The target is a PadR family transcriptional regulator from Pseudoflavonifractor.

Target sequence: MSEELVKSTGKKKTSTSPEGLEENLKKGITELLVLFLLREKEMYINEMTETLAERSGGRLNVSFPYAIIYRLLDAHFIELGDKRMAPDGRRRQYYRTTEKGNVYLNDLLVVLDRFMGGVYQILDWKAGETHAQSLPSKMAVSEEGEEISGLLPVRT

Starting minibinder sequence: MEDDEDDDDEDILEEFLEMLREAMEAFFESFDELLEEFERRIRENGGDEEDEEILEELKDLFDFIHNFLIKILRKFRKRLKRLKKRKKRRRQ

In silico complex, binder last:
Amino acid sequence: MSEELVKSTGKKKTSTSPEGLEENLKKGITELLVLFLLREKEMYINEMTETLAERSGGRLNVSFPYAIIYRLLDAHFIELGDKRMAPDGRRRQYYRTTEKGNVYLNDLLVVLDRFMGGVYQILDWKAGETHAQSLPSKMAVSEEGEEISGLLPVRT
Amino acid sequence: MEDDEDDDDEDILEEFLEMLREAMEAFFESFDELLEEFERRIRENGGDEEDEEILEELKDLFDFIHNFLIKILRKFRKRLKRLKKRKKRRRQ
Repeated sequence: MSEELVKSTGKKKTSTSPEGLEENLKKGITELLVLFLLREKEMYINEMTETLAERSGGRLNVSFPYAIIYRLLDAHFIELGDKRMAPDGRRRQYYRTTEKGNVYLNDLLVVLDRFMGGVYQILDWKAGETHAQSLPSKMAVSEEGEEISGLLPVRT
Repeated sequence: MEDDEDDDDEDILEEFLEMLREAMEAFFESFDELLEEFERRIRENGGDEEDEEILEELKDLFDFIHNFLIKILRKFRKRLKRLKKRKKRRRQ
């Protein structure tokens, strides 16, 4: 039996922290969300991430989906569209979904619906309600931003 | 006729293709991490218009590299499939 030495990428994030859980959840859902957005229209990568952040009310800050886009392109679920001028005045590569990708998205939606239904049932949560809320992260905005001159510590 | 020999060769080729796919996926995950780290550092430094322009130029570069590599990988995968076909015909 070849061990293959467990081709664990060595990128296995620790999942024993809130940040680790969030990262894993984002990686699990972003593929579906990207396909969903591309079903509506062609988009370039920055447009995808900005749209997800906006539509989620800032709850889904998906940084950069190059690995996800690679997987979707490699599986032929999406394809390269034109490279053209975007509304922000830059030439950007657009992407679009394929028929195979649209079918795949439907399959993913079924899986997600069933999965989340099970999770909500175990947690006794009601869909669409806020069951846990973290407020301080936004209000703890660092004053570090340019606290320049007032920095003098009068320690003695 | 020995499908076992061909199966071994096909298994090795398929394993190589899978390793390549995994390596490229990990490589693009590094792109995502690098861009995220760079964006974070820009925002911590007050992110002015010049810094945002640099970030956008870096995204353009990564877009180019990403698309370029995808095209090469598709050619490579297509080439390997042709080699697999030629090997199958030699068994005739």

All structures and binding outcomes described here are computed predictions, and none has been measured in an experiment.

## Mutant 1: position 33

Changing binder Glu33 to Ser leaves predicted binding essentially unchanged. This position on the first helix makes no persistent contact with the target as either residue, which probably explains the indifference. Nearby, binder Glu36 stops resting against target Ser63 at no evident cost. The starting design remains the baseline.

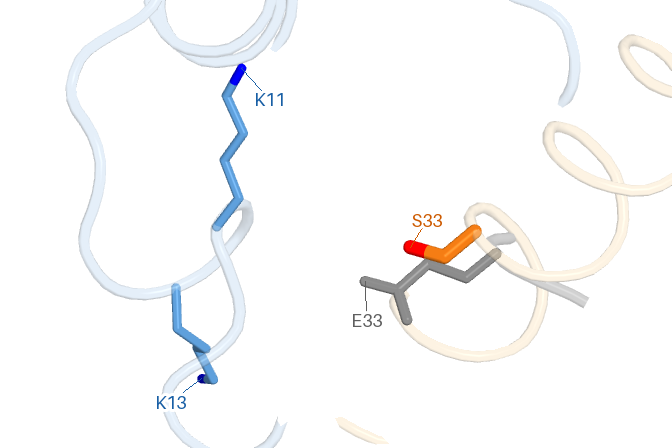
Binder Glu33 to Ser, with the old side chain in gray, the new one in orange, and target Lys11 and Lys13 in blue. Throughout, dashed lines are the polar contacts of just the one model drawn; a bond that most other predictions lack is treated as absent in the text.

## Mutant 2: positions 25 and 53

With Glu25 to Arg in the first helix and Glu53 to Lys in the second, the binder underperforms in silico. Glu25 forms a salt bridge with target Arg71, and Glu53 with target Arg90. After the charge reversals, Arg25 keeps only its packing against target Tyr70, and Lys53 has no lasting partner. Removing acids that face arginines is a plausible cause, though the cost cannot be divided between the edits. Neither is kept.

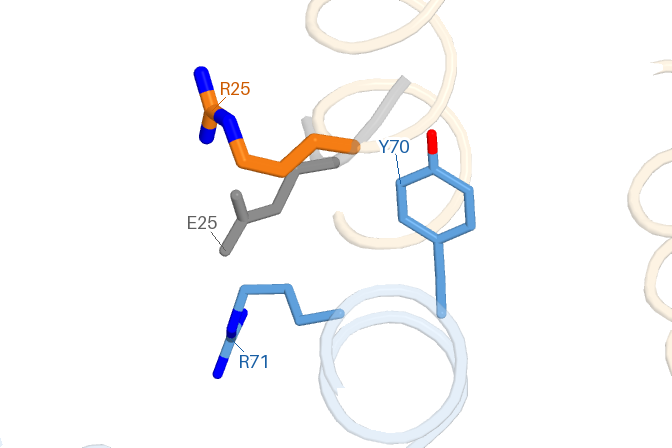
Binder Glu25 to Arg, beside target Tyr70 and Arg71.

## Mutant 3: positions 47 and 73

The binder takes Gly47 to Asn and Leu73 to Gln, and predicted binding is improved. Position 47 lies in a loop and engages the target neither before nor after. On the second helix, Gln73 preserves the leucine's packing against target Tyr70 and adds a hydrogen bond to it. An amide suits tyrosine, which offers a polar hydroxyl as well as a ring.

Binder Arg21 also settles against target Tyr70, while binder Ile70 loses touch with target Leu73. The glutamine is the more obvious explanation, but it is not tested alone. Both edits enter the baseline.

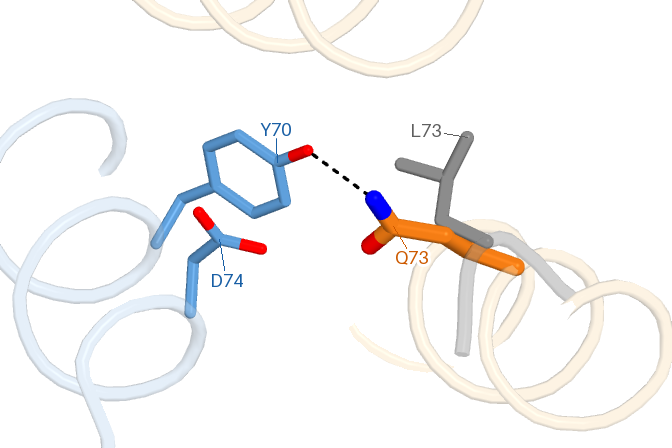
Binder Leu73 to Gln, with target Tyr70 and Asp74.

## Mutant 4: position 67

Binder Asn67 to Lys makes no appreciable difference to predicted binding. The asparagine, on the second helix, lies against Gln93 and hydrogen-bonds to Tyr95, both strand residues of the target. Lysine retains the packing and bonds to Gln93 instead, but it brings a positive charge close to target Lys83. The exchange appears to offer no net benefit, and Asn67 stays.

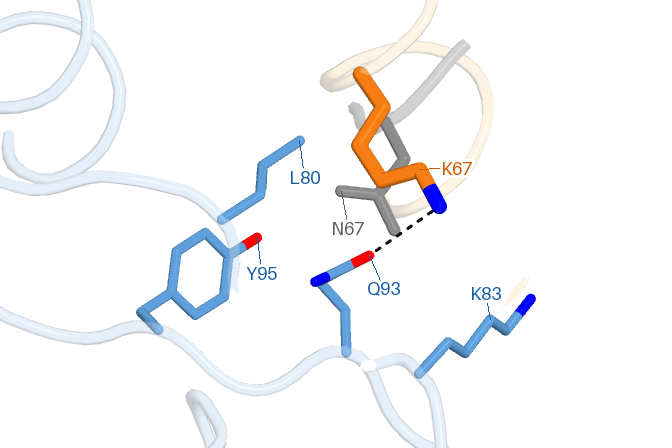
Binder Asn67 to Lys, among target Leu80, Lys83, Gln93 and Tyr95.

## Mutant 5: positions 25 and 59

Predicted binding is reduced when binder Glu25 to Arg is paired with Lys59 to Arg. Position 25 again gives up its salt bridge and packing with target Arg71. On the second helix, Arg59 behaves much like the lysine, leaning on target Phe64 and keeping a backbone hydrogen bond with target Tyr66.

A new salt bridge from binder Arg21 to target Asp74 comes with lost packing along the first helix. Suspicion falls on the charge reversal at 25, which mutant 2 shares. The baseline stands.

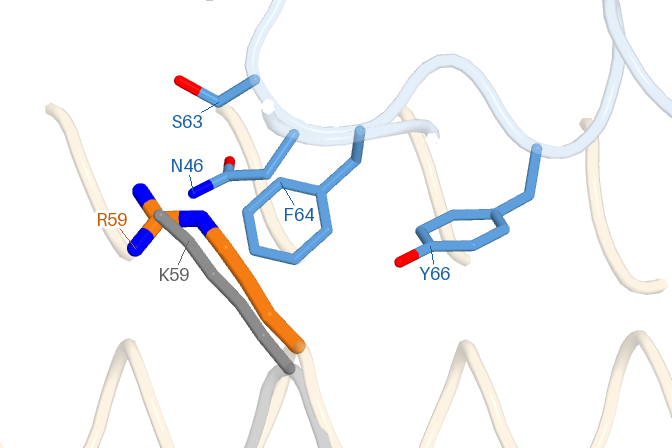
Binder Lys59 to Arg, with target Asn46, Ser63, Phe64 and Tyr66.

## Mutant 6: positions 59 and 70

A binder carrying Lys59 to Gln and Ile70 to Val underperforms the baseline in silico. Gln59 hydrogen-bonds to target Asn46 and touches target Tyr66, but lacks the lysine's Phe64 contact and backbone hydrogen bond. Valine, a carbon shorter than isoleucine, no longer reaches target Tyr70.

The salt bridge between binder Asp60 and target Arg90 also disappears, although binder Glu56 picks up that arginine. Poorer packing against the target's aromatic residues may be responsible, through either edit or both. The pair is dropped.

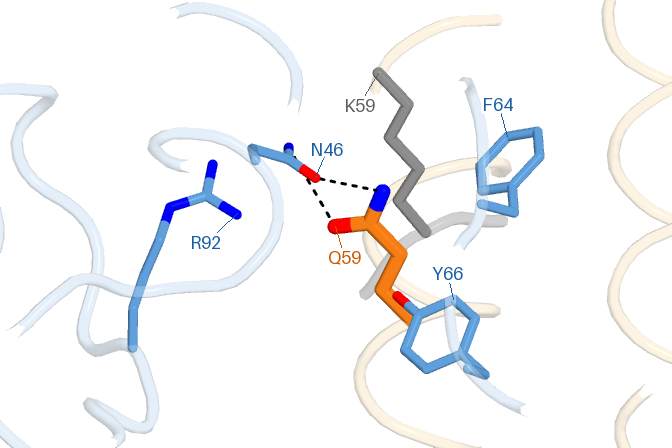
Binder Lys59 to Gln, near target Asn46, Phe64, Tyr66 and Arg92.

## Mutant 7: positions 59 and 66

Combining binder Lys59 to Glu with His66 to Phe leaves predicted binding about level. The histidine, on the second helix, contacts target Tyr66 and Ile69 and hydrogen-bonds to the Tyr66 backbone. Phenylalanine cannot make that bond, but its larger, nonpolar ring extends the packing to target Tyr70, Leu73 and Tyr95.

Glu59 stays against target Phe64 and trades the backbone hydrogen bond with Tyr66 for a bond to target Asn46, while binder Glu56 loses its salt bridge to target Arg92. Gains and losses may be cancelling. Neither edit is adopted here.

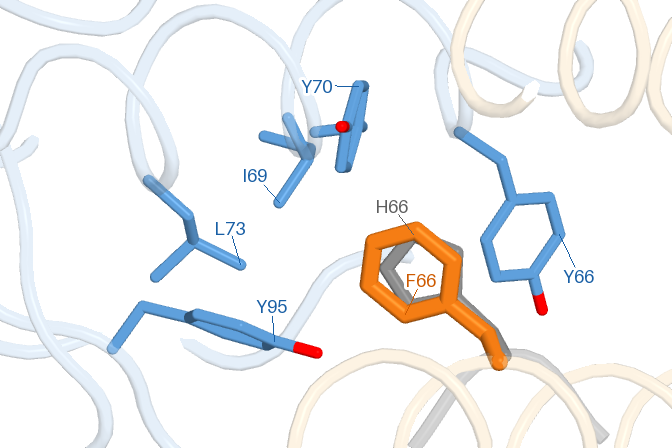
Binder His66 to Phe, with target Tyr66, Ile69, Tyr70, Leu73 and Tyr95.

## Mutant 8: position 25

Binder Glu25 to Leu performs on a par with the baseline in silico. Leucine forfeits the salt bridge to target Arg71 yet still lies against both that residue and target Tyr70, and binder Arg21 gains a salt bridge to target Asp74. The negative charge therefore seems dispensable if the packing survives, whereas arginine here loses the Arg71 contact altogether. Glu25 is retained.

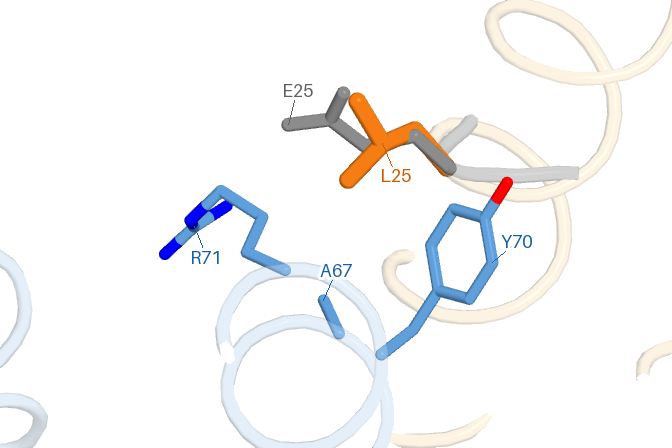
Binder Glu25 to Leu, alongside target Ala67, Tyr70 and Arg71.

## Mutant 9: position 59

On its own, binder Lys59 to Arg leaves predicted binding unchanged. The backbone hydrogen bond with target Tyr66 persists, though this time the contact with target Phe64 goes. Elsewhere, binder Glu56 meets target Arg90 and binder Asn67 bonds to target Gln93. This neutral result strengthens the inference that Glu25 to Arg is the liability in mutant 5. The baseline keeps its lysine.

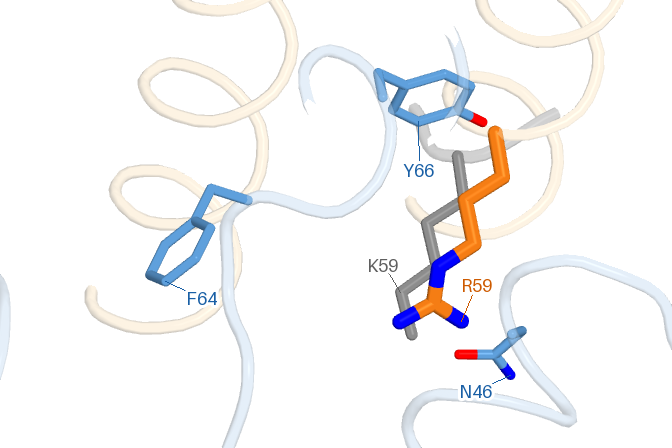
Binder Lys59 to Arg, with target Asn46, Phe64 and Tyr66.

## Mutant 10: positions 66 and 73

Binder His66 to Lys together with Gln73 to Met sharply reduces predicted binding. Lys66 lies along target Tyr66, Ile69 and Tyr70 and bonds to Tyr95, but it loses the histidine's bond to the target backbone and puts a charge in largely nonpolar surroundings. Met73 only grazes target Tyr70 and Asp74, without the glutamine's hydrogen bond.

Binder Asp63 also loses its packing and a hydrogen bond with target Tyr66. Disturbing the contacts around target Tyr66 and Tyr70 at once could explain the size of the drop. Both edits are discarded.

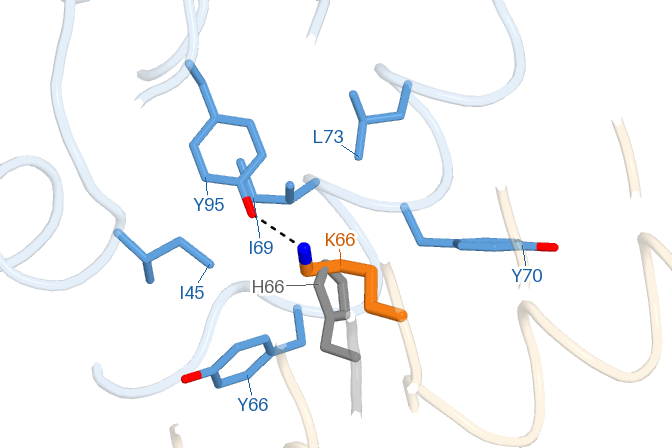
Binder His66 to Lys, among target Ile45, Tyr66, Ile69, Tyr70, Leu73 and Tyr95.

## Mutant 11: position 32

The binder with Asp32 to Asn underperforms in silico. From the first helix, the aspartate nestles against target Phe64, Pro65 and Tyr66 and hydrogen-bonds to the backbone of Tyr66 and Ala67. A target helix begins here, and the exposed NH groups at a helix start are natural partners for a carboxylate.

Asparagine is nearly the same size but manages only a bond to the backbone of target Phe64. That suggests the site needs aspartate's charge and accepting oxygens, and Asp32 stays.

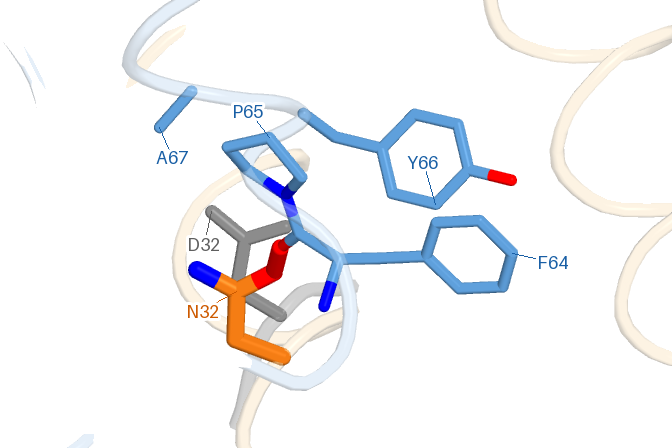
Binder Asp32 to Asn, with target Phe64, Pro65, Tyr66 and Ala67.

## Mutant 12: position 33

With Glu33 to Lys, the binder outperforms the baseline in silico. Neither side chain holds a stable contact with the target, and the only new interaction is a hydrogen bond elsewhere, from binder Lys59 to target Asn46. The contacts do not explain the gain. Since serine here is neutral, simply removing the acid seems insufficient. Lys33 is carried forward.

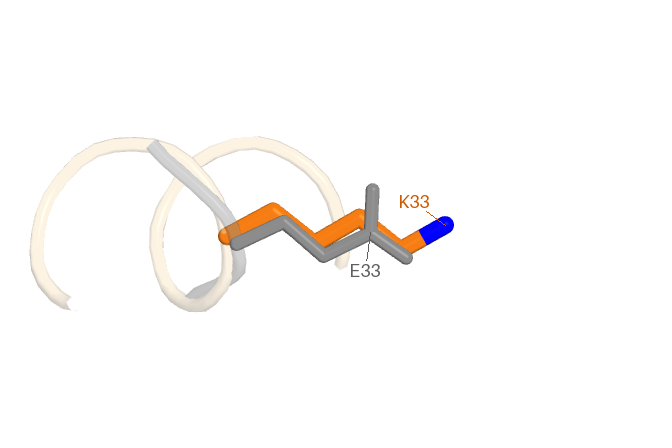
Binder Glu33 to Lys, with no target residue near enough to be drawn.

## Mutant 13: positions 66 and 67

Pairing binder His66 to Phe with Asn67 to Glu improves predicted binding. Phe66 exchanges the histidine's backbone hydrogen bond for broad packing across target Ile45, Tyr66, Ile69, Tyr70, Leu73 and Tyr95, a hydrophobic surface well suited to an aromatic ring. Glu67 remains against target Gln93 and replaces the bond to Tyr95 with a salt bridge to target Lys83, the residue that presented a like charge in mutant 4.

Binder Glu29 also gains a salt bridge to target Arg71, while binder Lys59 releases target Asn46. Phe66 brings no net gain alongside Glu59 in mutant 7, and Glu67 is not tested alone, so the credit belongs to the pair. Both join the baseline.

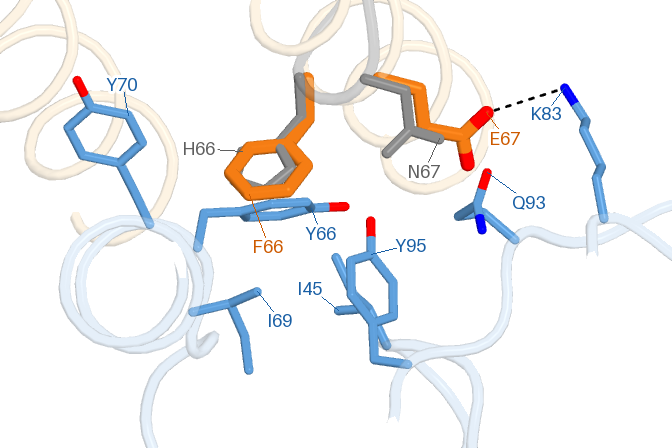
Binder His66 to Phe and Asn67 to Glu, with target Ile45, Tyr66, Ile69, Tyr70, Lys83, Gln93 and Tyr95.

## Mutant 14: positions 29 and 63

Predicted binding is greatly reduced by binder Glu29 to Lys combined with Asp63 to Ala. Glu29 sits against target Ala67 and pairs with target Arg71, whereas lysine merely brushes them and carries the same charge as the arginine. Ala63 retains a backbone hydrogen bond with target Tyr66 but loses the aspartate's packing and side-chain bond to it.

Binder Phe31 and Leu35 come away from that tyrosine as well. The combined loss around target Tyr66 and Arg71 is the likely cause, and neither edit is kept.

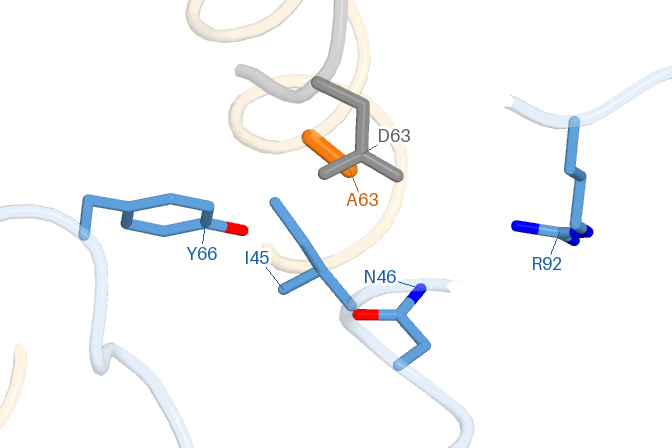
Binder Asp63 to Ala, near target Ile45, Asn46, Tyr66 and Arg92.

## Mutant 15: position 29

Binder Glu29 to Gly underperforms in silico. Without a side chain, the position loses its salt bridge to target Arg71 and scarcely reaches target Ala67. Glycine also tends to destabilize helices. Binder Phe31 and Leu35 again separate from target Tyr66, as in mutant 14, suggesting that Glu29 helps seat this stretch of the first helix. The glutamate remains.

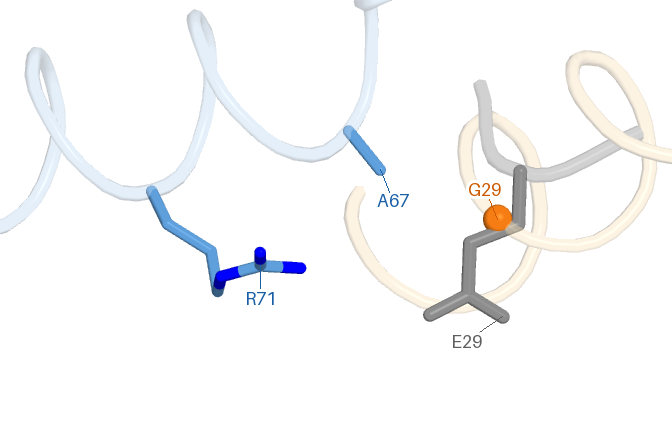
Binder Glu29 to Gly, beside target Ala67 and Arg71.

## Mutant 16: positions 66 and 74

When the binder takes Phe66 to Asn and Arg74 to Met, predicted binding is reduced. The small, polar asparagine makes only glancing contact with target Tyr70, Leu73 and Leu80 in place of the ring's extensive packing. Further along the second helix, Met74 fails to keep the arginine's contact with target Leu80.

Binder Lys59 and Asp63 also lose hydrogen bonds with target Tyr66, and a new salt bridge from binder Glu53 to target Arg90 evidently does not compensate. Vacating the hydrophobic patch is a likely cost, though Met74 may contribute. The baseline is retained.

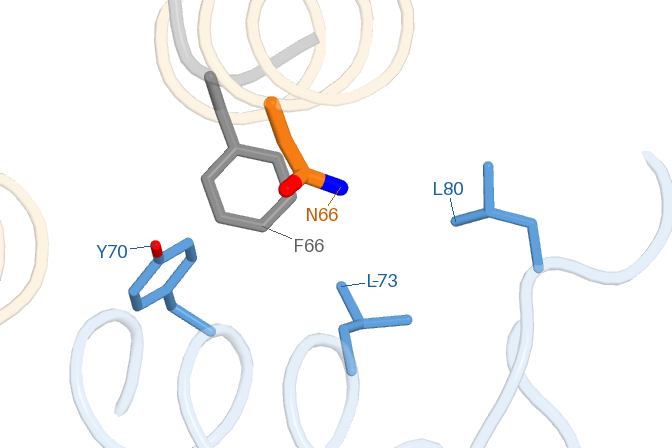
Binder Phe66 to Asn, with the old binder superimposed on the new pose and target Tyr70, Leu73 and Leu80 drawn.

## Mutant 17: position 21

Changing binder Arg21 to Glu reduces predicted binding. The arginine reaches from the first helix to lie against target Tyr70 and Asp74. Glutamate makes a backbone hydrogen bond with Tyr70, but loses that packing and sets a negative charge beside Asp74.

Binder Gln73 also lets go of target Tyr70, and binder Leu35 of target Tyr66. Repulsion from the aspartate may be loosening this end of the interface. Arg21 is kept.

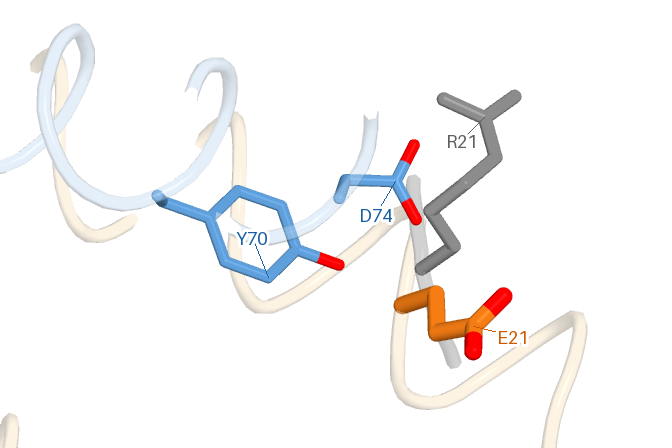
Binder Arg21 to Glu, with target Tyr70 and Asp74.

## The resulting design

The best design overall is mutant 13, which carries Glu33 to Lys, Gly47 to Asn, His66 to Phe, Asn67 to Glu and Leu73 to Gln. It far outperforms the starting design in silico, and its interface is predicted with confidence.

Final sequence: MEDDEDDDDEDILEEFLEMLREAMEAFFESFDKLLEEFERRIRENGNDEEDEEILEELKDLFDFIFEFLIKIQRKFRKRLKRLKKRKKRRRQ

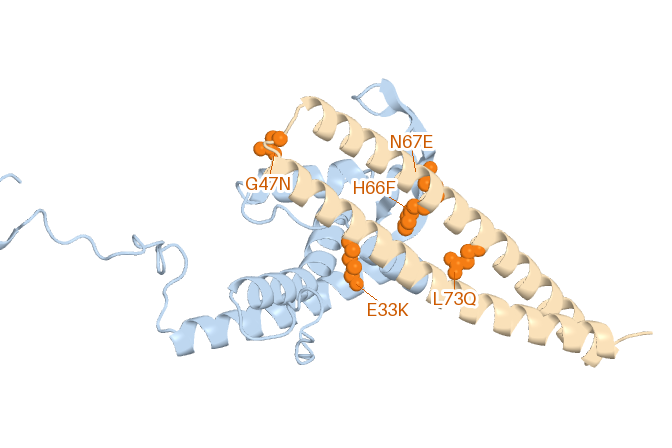
The whole final complex, with the target in pale blue, the binder in pale orange, and side chains that differ from the start as orange spheres.

## What this target wants from a binder

The predictions favor two helices packed closely around target Tyr66 and Tyr70. Binder Met24, Phe28, Phe31, Leu35, Phe62 and Ile70 supply nonpolar contacts, though of these only Ile70 is edited. At binder position 66, phenylalanine covers the adjoining hydrophobic patch and does best with a glutamate at 67 facing target Lys83. Mutants carrying lysine or asparagine at 66 fare worse, each with a second edit.

Around that core, the models favor binder Asp32 at the start of the target helix, Asp63 bonding to target Tyr66, and Gln73 bonding to target Tyr70, with the evidence for the last two coming from paired edits. They also favor binder Glu29 opposite target Arg71 and binder Arg21 near target Asp74. Binder position 25 accepts glutamate or leucine, and 59 accepts lysine or arginine. Lysine at 33 helps for reasons the contacts do not reveal.

The predictions argue against positive charges at binder positions 25 and 29, an acid at 21, glycine at 29, and even the conservative amide at 32. Above all, they disfavor edits that strip packing and hydrogen bonds from the target's two central tyrosines, a loss that accompanies both of the largest drops in predicted binding.